Scientist: A target phenylalanine sits amid a hydrophobic patch of helices, with a lysine and an arginine nearby. The protein is a DUF6378 domain-containing protein from a marine sediment metagenome, and the binder is a 70-residue minibinder.

The target sequence is: MGQKHIEFVFDDAKKTIIQRGEERDQPDGERTIPRCVTAFNAITGHKLSNCDGWLFMEVLKKCRSVQGAYKYDDYRDGLGYAALRAEEARMEEEERQSNATAEMPVLSEEDKRIKEQYGV

The starting binder is: SEEEEFQKMEKKIIELAKSGKHKEALKEIKKFIKKAKKQGNLLAMADLAEALQDSGQPVLFFMVLYGLVN

Predicted complex (target, then binder):
């Protein structure tokens, strides 16, 4: 009984985030966390990441889950947001590693010879 | 009561937001967040956030989320 429900919750969270992702891709464009983060940063001057935005959704659902009567959706949604945050964190880490590689200058042969000549 | 005061503030915020008075709504949101944090009332902020989300106000919703976490 408990093992079956745990599997259901993971499957339901996965299905829910996929369905909501498809709905956000509709022509009328929906209010996604990345869009909210962009607008917030523009209004306030903050530099939040999309990863921060998904964290805020997790916090919201945790606050709800400690309120009053049991609401299954708060737990399922929190799990889905954690998965979305994990994917965003991975993409941000990949971008940082790619930028760090690109930001490490590839010295020209002339630059290398100059550095060697002066002992740098 | 404290709950009645937050419900009154929330209603005002939603009315301002739906009327397109987003600068005024944001000013009232900042007052709401300050009061809720002073009283340690995280649930009032969560309630406001969901009301804004349900009213189609995603940017104001996110402003409240920022306040809730920080």
């Amino acid at each position: 009984m408990g093992q079956k429900h745990i599997e259901f919750v993971f499957d339901d969270a996965k299905k829910t985030i996929i369905q909501r992702g498809e709905e956000r891709d509709q022509p009328d464009g929906e209010r996604t966390i990345p869009r909210c983060v962009t607008a917030f940063n523009a209004i306030t001057g903050h530099k939040l990441s999309n990863c921060d935005g998904w964290l805020f959704m997790e916090v919201l659902k945790k606050c709800r889950s400690v309120q009053g009567a049991y609401k299954y959706d708060d737990y399922r949604d929190g799990l889905g947001y954690a998965a979305l945050r994990a994917e965003e964190a991975r993409m941000e880490e990949e971008e940082r590693q790619s930028n760090a590689t690109a930001e490490m200058p590839v010295l020209s042969e002339e630059d290398k010879r100059i550095k060697e000549q002066y002992g740098v | 009561s404290e709950e009645e005061e937050f419900q009154k503030m929330e209603k005002k915020i939603i009315e301002l937001a739906k009327s397109g008075k987003h600068k005024e709504a944001l000013k009232e949101i900042k007052k709401f967040i300050k009061k809720a944090k002073k009283q340690g009332n995280l649930l009032a902020m969560a309630d406001l956030a969901e009301a804004l989300q349900d009213s189609g106000q995603p940017v104001l919703f996110f402003m409240v989320l920022y306040g809730l976490v920080n």

Colleague: All structures and binding outcomes here are computed, with none measured experimentally. The binder's fourth helix lies across that patch, around target Phe56, while its third meets target Arg64 and Gln67. Each mutant is compared with the incumbent, the best design so far.

Scientist: Binder Asp47 forms a salt bridge with target Arg64, and binder Tyr66 contacts target Phe40, His46, Leu48 and Phe56, hydrogen bonding to the histidine. What do D47N and Y66N do?

Colleague: They bring a large predicted loss. The salt bridge becomes a hydrogen bond, and binder Asn66 reaches only the phenylalanines. Losing either the charge or the ring could be responsible.

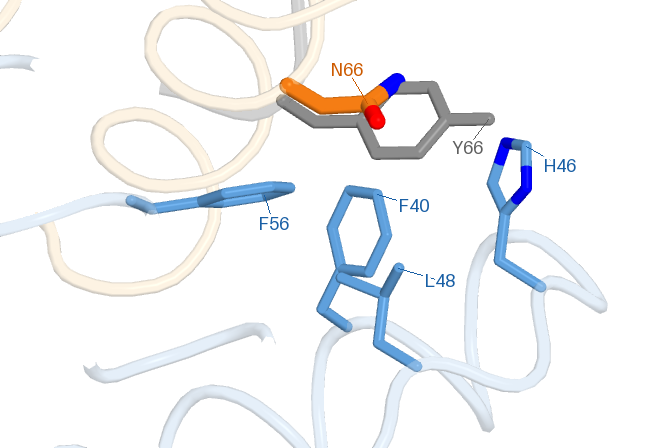
Y66N is shown beside target Phe40, His46, Leu48 and Phe56, with the old side chain gray, the new one orange and target residues blue. These views use one predicted model apiece and draw its polar contacts as dashes; the text follows the consensus of the predictions, so the two can differ.

Scientist: What about E50R with F62M? Binder Glu50 pairs with target Arg64, and binder Phe62 nestles among target Ile33, Cys36, Val37, Phe40, Leu48, Gly53 and Phe56.

Colleague: That mutant comes out far behind in the prediction, with no reliable placement on the target. Arginine facing arginine may repel, though this pair cannot separate the replacements.

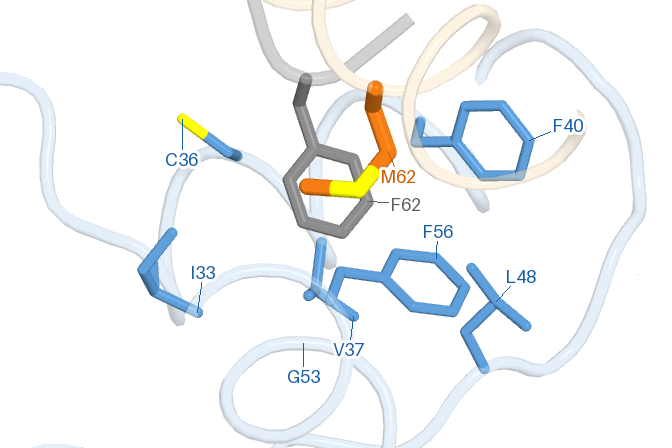
F62M is shown with target Ile33, Cys36, Val37, Phe40 and Phe56.

Scientist: And F62M alone, replacing that same ring?

Colleague: Predicted affinity is higher, making this the incumbent and implicating E50R in the previous loss. Binder Met62 touches target Cys36, Val37, Phe40 and Phe56. It covers less of the pocket, but its flexibility may let the helix settle more comfortably.

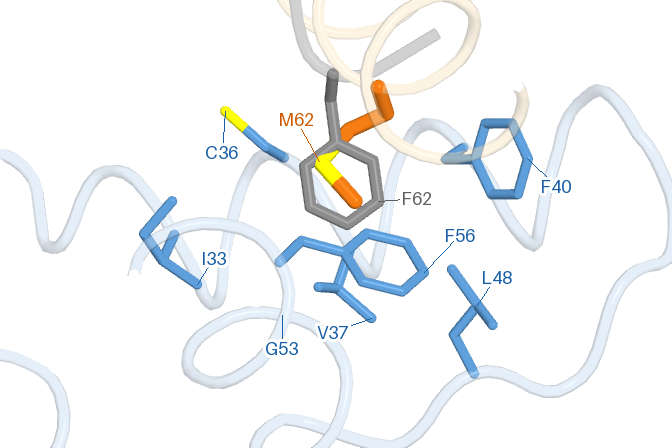
F62M is shown among target Cys36, Val37, Phe40 and Phe56.

Scientist: Binder Leu43 now rests against target Arg64, Gln67 and Gly68, with a backbone hydrogen bond to the glutamine. How does L43E fare?

Colleague: The predicted loss is large. Binder Glu43 keeps only its packing on target Gln67, and neighboring backbone hydrogen bonds to that residue also disappear. A charge probably sits poorly at this close-fitting edge.

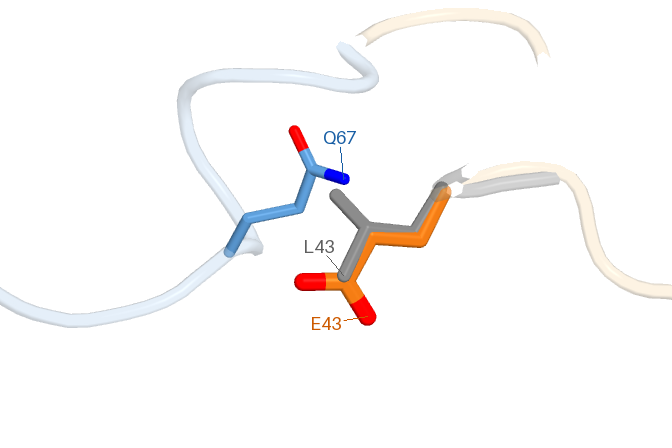
L43E is shown beside target Gln67.

Scientist: Consider E50Q, F61M and N70H. Binder Glu50 touches target Leu60 and pairs with target Lys61 and Arg64. Binder Phe61 contacts target Ile33, Cys36 and Met57, while binder Asn70 grazes target Phe56.

Colleague: They come out ahead in the prediction, and all enter the incumbent. Binder Gln50 hydrogen bonds to the lysine and leans on the arginine, binder Met61 keeps target Met57, and binder His70 lies against target Phe56. The fit may be easier, but no single replacement can take the credit.

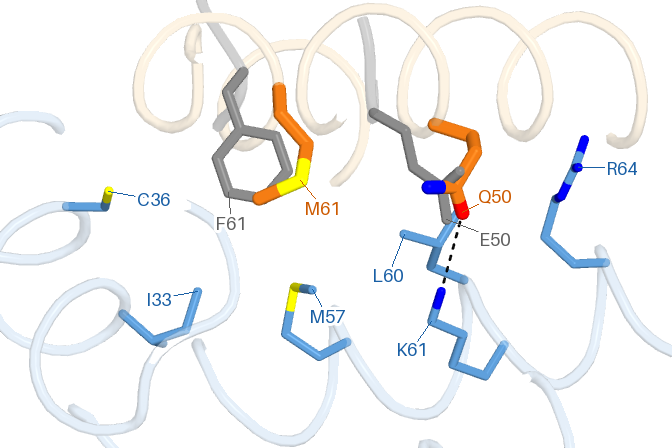
E50Q and F61M are shown with target Ile33, Cys36, Met57, Lys61 and Arg64.

Scientist: Binder Ala46 touches target Cys63. What happens with A46D?

Colleague: Predicted affinity is lower. Binder Asp46 adds hydrogen bonds to target Gln67 and the backbone of target Arg64, but binder Asp47 loses its own bond to the glutamine. The new bonds may not repay the cost of stripping water from a carboxylate.

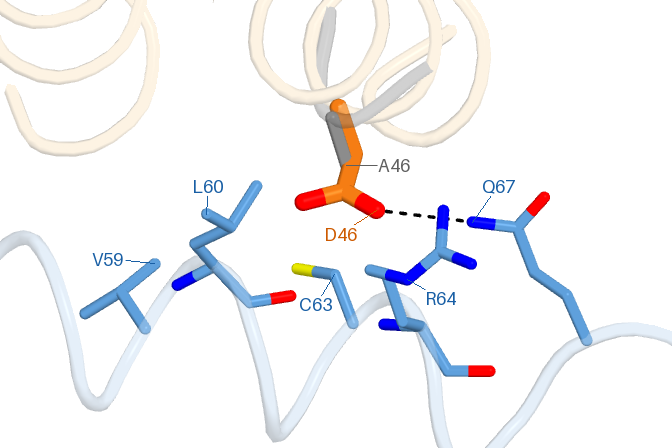
A46D is shown near target Cys63, Arg64 and Gln67.

Scientist: In this incumbent, binder Met62 rests on target Phe56. What does M62Q do?

Colleague: It gives a predicted loss. Binder Gln62 contacts target Cys36 and Val37 instead. Although similar in length to methionine, glutamine has a polar tip that likely suits this oily pocket less well.

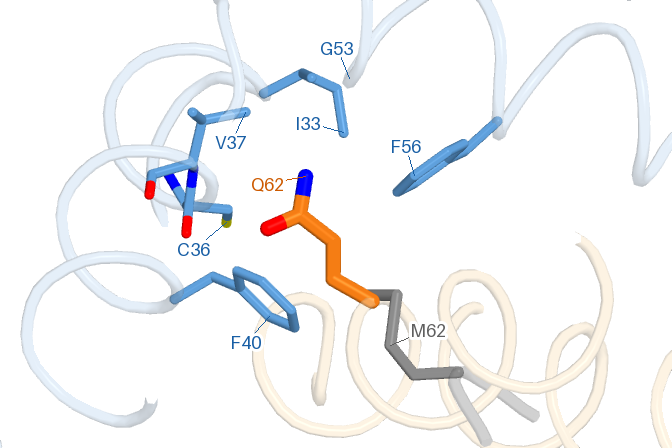
M62Q is shown among target Cys36, Val37, Phe40 and Phe56.

Scientist: And Q53E? Binder Gln53 only brushes target Met57, Leu60, Lys61 and Tyr81.

Colleague: The prediction is essentially unchanged, so the incumbent stays. Binder Glu53 skims the same residues and forms no salt bridge with the lysine, which may explain why the charge adds nothing.

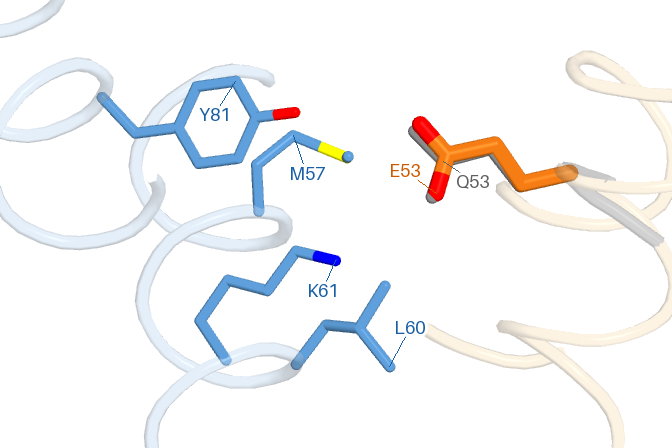
Q53E is shown near target Met57, Leu60, Lys61 and Tyr81.

Scientist: How about L43V, with binder Leu43 now against target Cys63 and Gln67?

Colleague: It comes out level in the prediction and is not adopted. Binder Val43 retains only the glutamine contact, suggesting that a smaller nonpolar side chain suffices here.

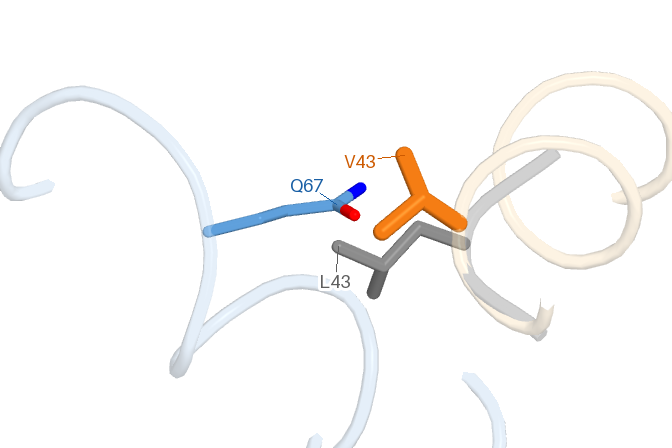
L43V is shown next to target Gln67.

Scientist: Take Q53I with M62F, changing the lightly engaged binder Gln53 and the methionine on target Phe56.

Colleague: That mutant falls behind in the prediction. Binder Ile53 reaches target Pro27 and Asp28, and binder Phe62 contacts target Cys36, Val37, Phe40, Gly53 and Phe56. Broader contact does not explain a loss, though the earlier single replacement casts suspicion on the ring.

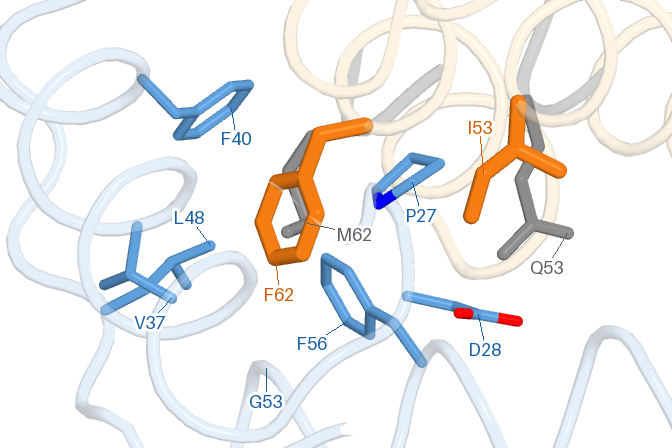
M62F and Q53I are shown with target Pro27, Asp28, Val37, Phe40 and Phe56.

Scientist: What of L43F, P58V and V59F? Binder Leu43 touches target Cys63 and Gln67, binder Pro58 touches target Cys36, and binder Val59 touches target Cys36 and Ala39.

Colleague: Together they lower predicted affinity. Binder Phe43 adds target Val66, and binder Val58 keeps the cysteine. Binder Phe59 spreads over target Ala39, Phe40 and Ile43, while binder Met63 loses that isoleucine. Crowding is plausible, but the cause is not isolated.

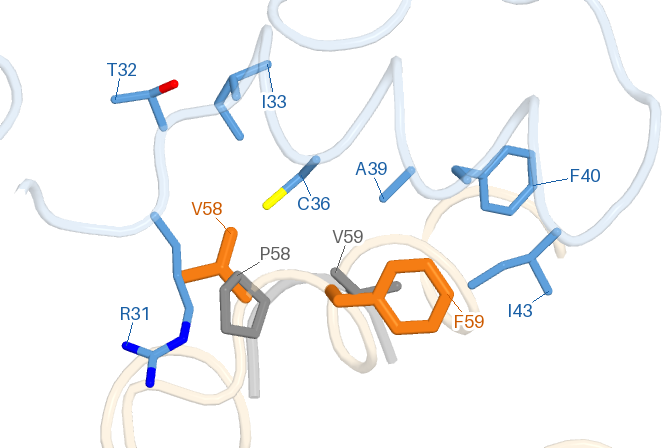
V59F and P58V are shown near target Cys36, Ala39, Phe40 and Ile43.

Scientist: Suppose Q50E, M61F and M62F restore the starting residues. Binder Gln50 currently meets target Lys61 and Arg64, and the methionines meet target Met57 and Phe56.

Colleague: A large predicted loss follows, even though binder Glu50 regains both salt bridges, binder Phe61 keeps target Met57, and binder Phe62 refills its pocket. The contacts don't account for it, though the stiff rings may fit less easily.

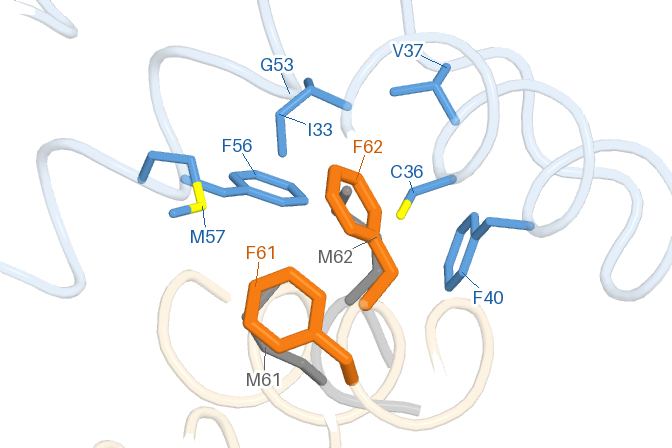
M62F and M61F are shown with target Ile33, Cys36, Phe40, Phe56 and Met57.

Scientist: What about Q53L with M63F? Binder Gln53 hardly engages the target, while binder Met63 lies on target Phe40, Ile43 and Thr44.

Colleague: This is a predicted gain, and both join the incumbent. Binder Leu53 contacts target Pro27, Asp28 and Met57, and binder Phe63 keeps the methionine's partners. Either the added nonpolar coverage or a ring against target Phe40 could be helping.

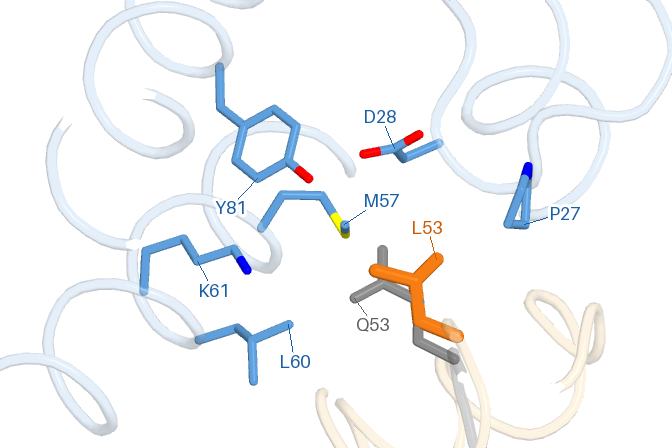
Q53L is shown with target Pro27, Asp28 and Met57.

Scientist: Binder Leu65 sits on target Phe56 and Leu60, and binder Leu68 on target Val59 and Cys63. How do L65I and L68S fare?

Colleague: Predicted affinity is much lower. Binder Ile65 keeps only the phenylalanine, and binder Ser68 has no lasting contact. The pair probably leaves part of this hydrophobic stretch uncovered.

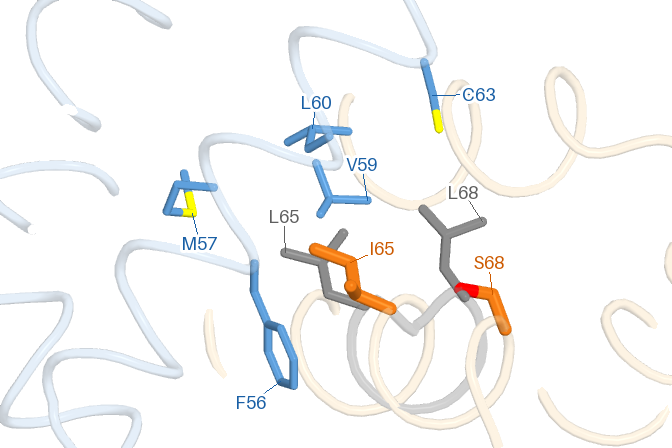
L65I and L68S are shown against target Phe56, Val59, Leu60 and Cys63.

Scientist: And A46E? Binder Ala46 now just skirts target Leu60, Cys63 and Arg64.

Colleague: It ends up far behind in the prediction. Binder Glu46 touches target Cys63 and hydrogen bonds to target Gln67, but binder Leu68 loses both its partners. As with aspartate, a larger, charged side chain seems to disturb its neighbors.

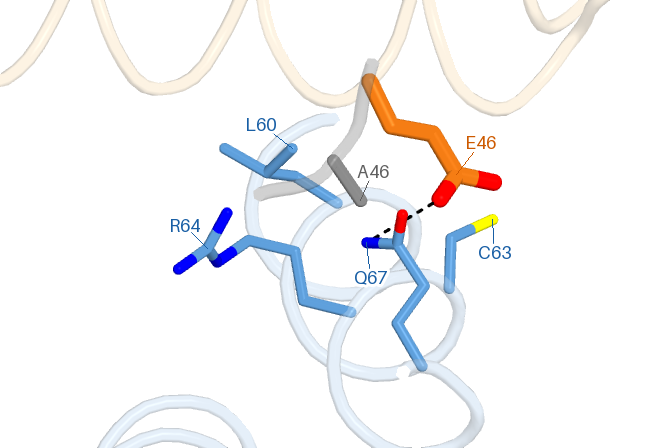
A46E is shown near target Leu60, Cys63, Arg64 and Gln67.

Scientist: Binder Gln50 hydrogen bonds to target Lys61 and Arg64, and binder Leu65 lies on target Phe56 and Leu60. What comes of Q50L with L65A?

Colleague: The result is a predicted loss. Binder Leu50 lies against target Leu60, Lys61 and Arg64 without the hydrogen bonds. Binder Ala65 keeps its partners but offers less surface. Either could matter.

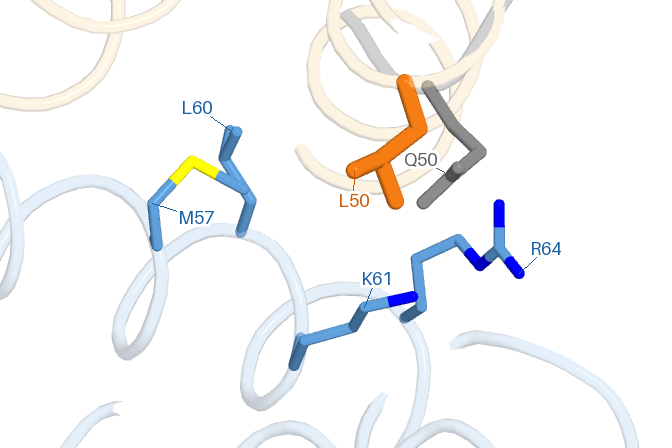
Q50L is shown with target Met57, Leu60, Lys61 and Arg64.

Scientist: Consider D47L, F63L and L65I. Binder Asp47 pairs with target Arg64, binder Phe63 covers target Phe40, Ile43 and Thr44, and binder Leu65 covers target Phe56 and Leu60.

Colleague: Predicted affinity drops sharply. Binder Leu47 merely grazes target Gln67, and binder Leu63 keeps only target Phe40, although binder Ile65 adds target Val59. The missing salt bridge and reduced coverage are suspects, as is isoleucine's poorer fit to a helix.

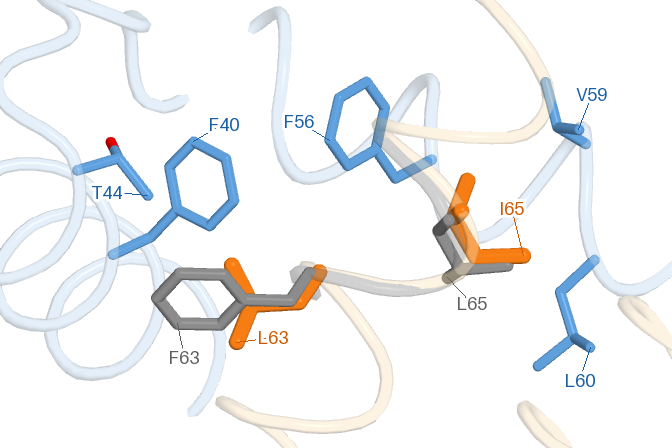
L65I and F63L are shown with target Phe40, Thr44, Phe56, Val59 and Leu60.

Scientist: What do M61L and L68Y do? Binder Met61 touches target Met57, and binder Leu68 touches target Val59 and Cys63.

Colleague: The mutant trails far behind in the prediction. Binder Leu61 makes no steady contact, while binder Tyr68 keeps both partners. Binder Leu53 also slips off target Pro27 and Asp28, so lost reach or added bulk may shift the binder.

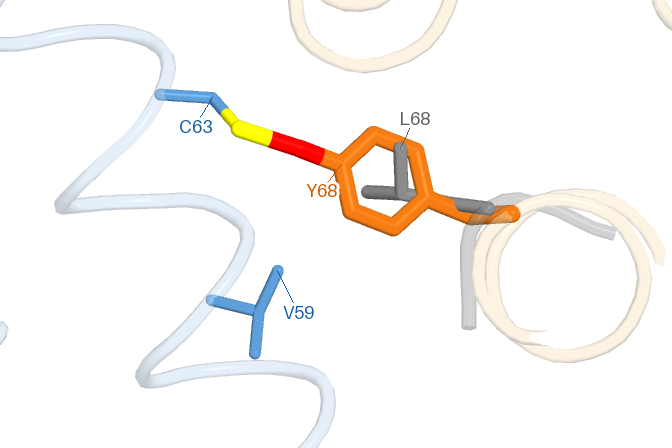
L68Y is shown beside target Val59 and Cys63.

Scientist: Which design is best overall?

Colleague: The incumbent carrying E50Q, Q53L, F61M, F62M, M63F and N70H. It comes out far ahead of the start in the prediction, with a confidently modelled interface.

Its sequence is: SEEEEFQKMEKKIIELAKSGKHKEALKEIKKFIKKAKKQGNLLAMADLAQALLDSGQPVLMMFVLYGLVH

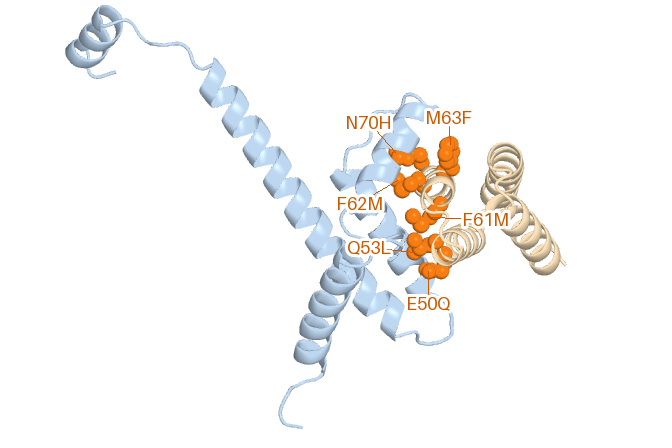
The final complex shows the target in pale blue, the binder in pale orange and side chains that differ from the start as orange spheres.

Scientist: So what does this target want from a binder?

Colleague: The predictions favor nonpolar coverage around target Phe40 and Phe56, with methionine at binder position 62 rather than phenylalanine or glutamine. The best design surrounds it with binder Met61, Phe63, Leu65, Tyr66 and Leu68, and extends binder Leu53 toward target Pro27, though these were only tested in combinations.

Facing target Lys61 and Arg64, the predictions favor keeping binder Asp47 and Gln50, again on combined evidence. Binder position 43 suits leucine or valine, and position 46 suits alanine. Avoid acidic side chains at either, and arginine at position 50. Extra contacts alone do not promise higher predicted affinity.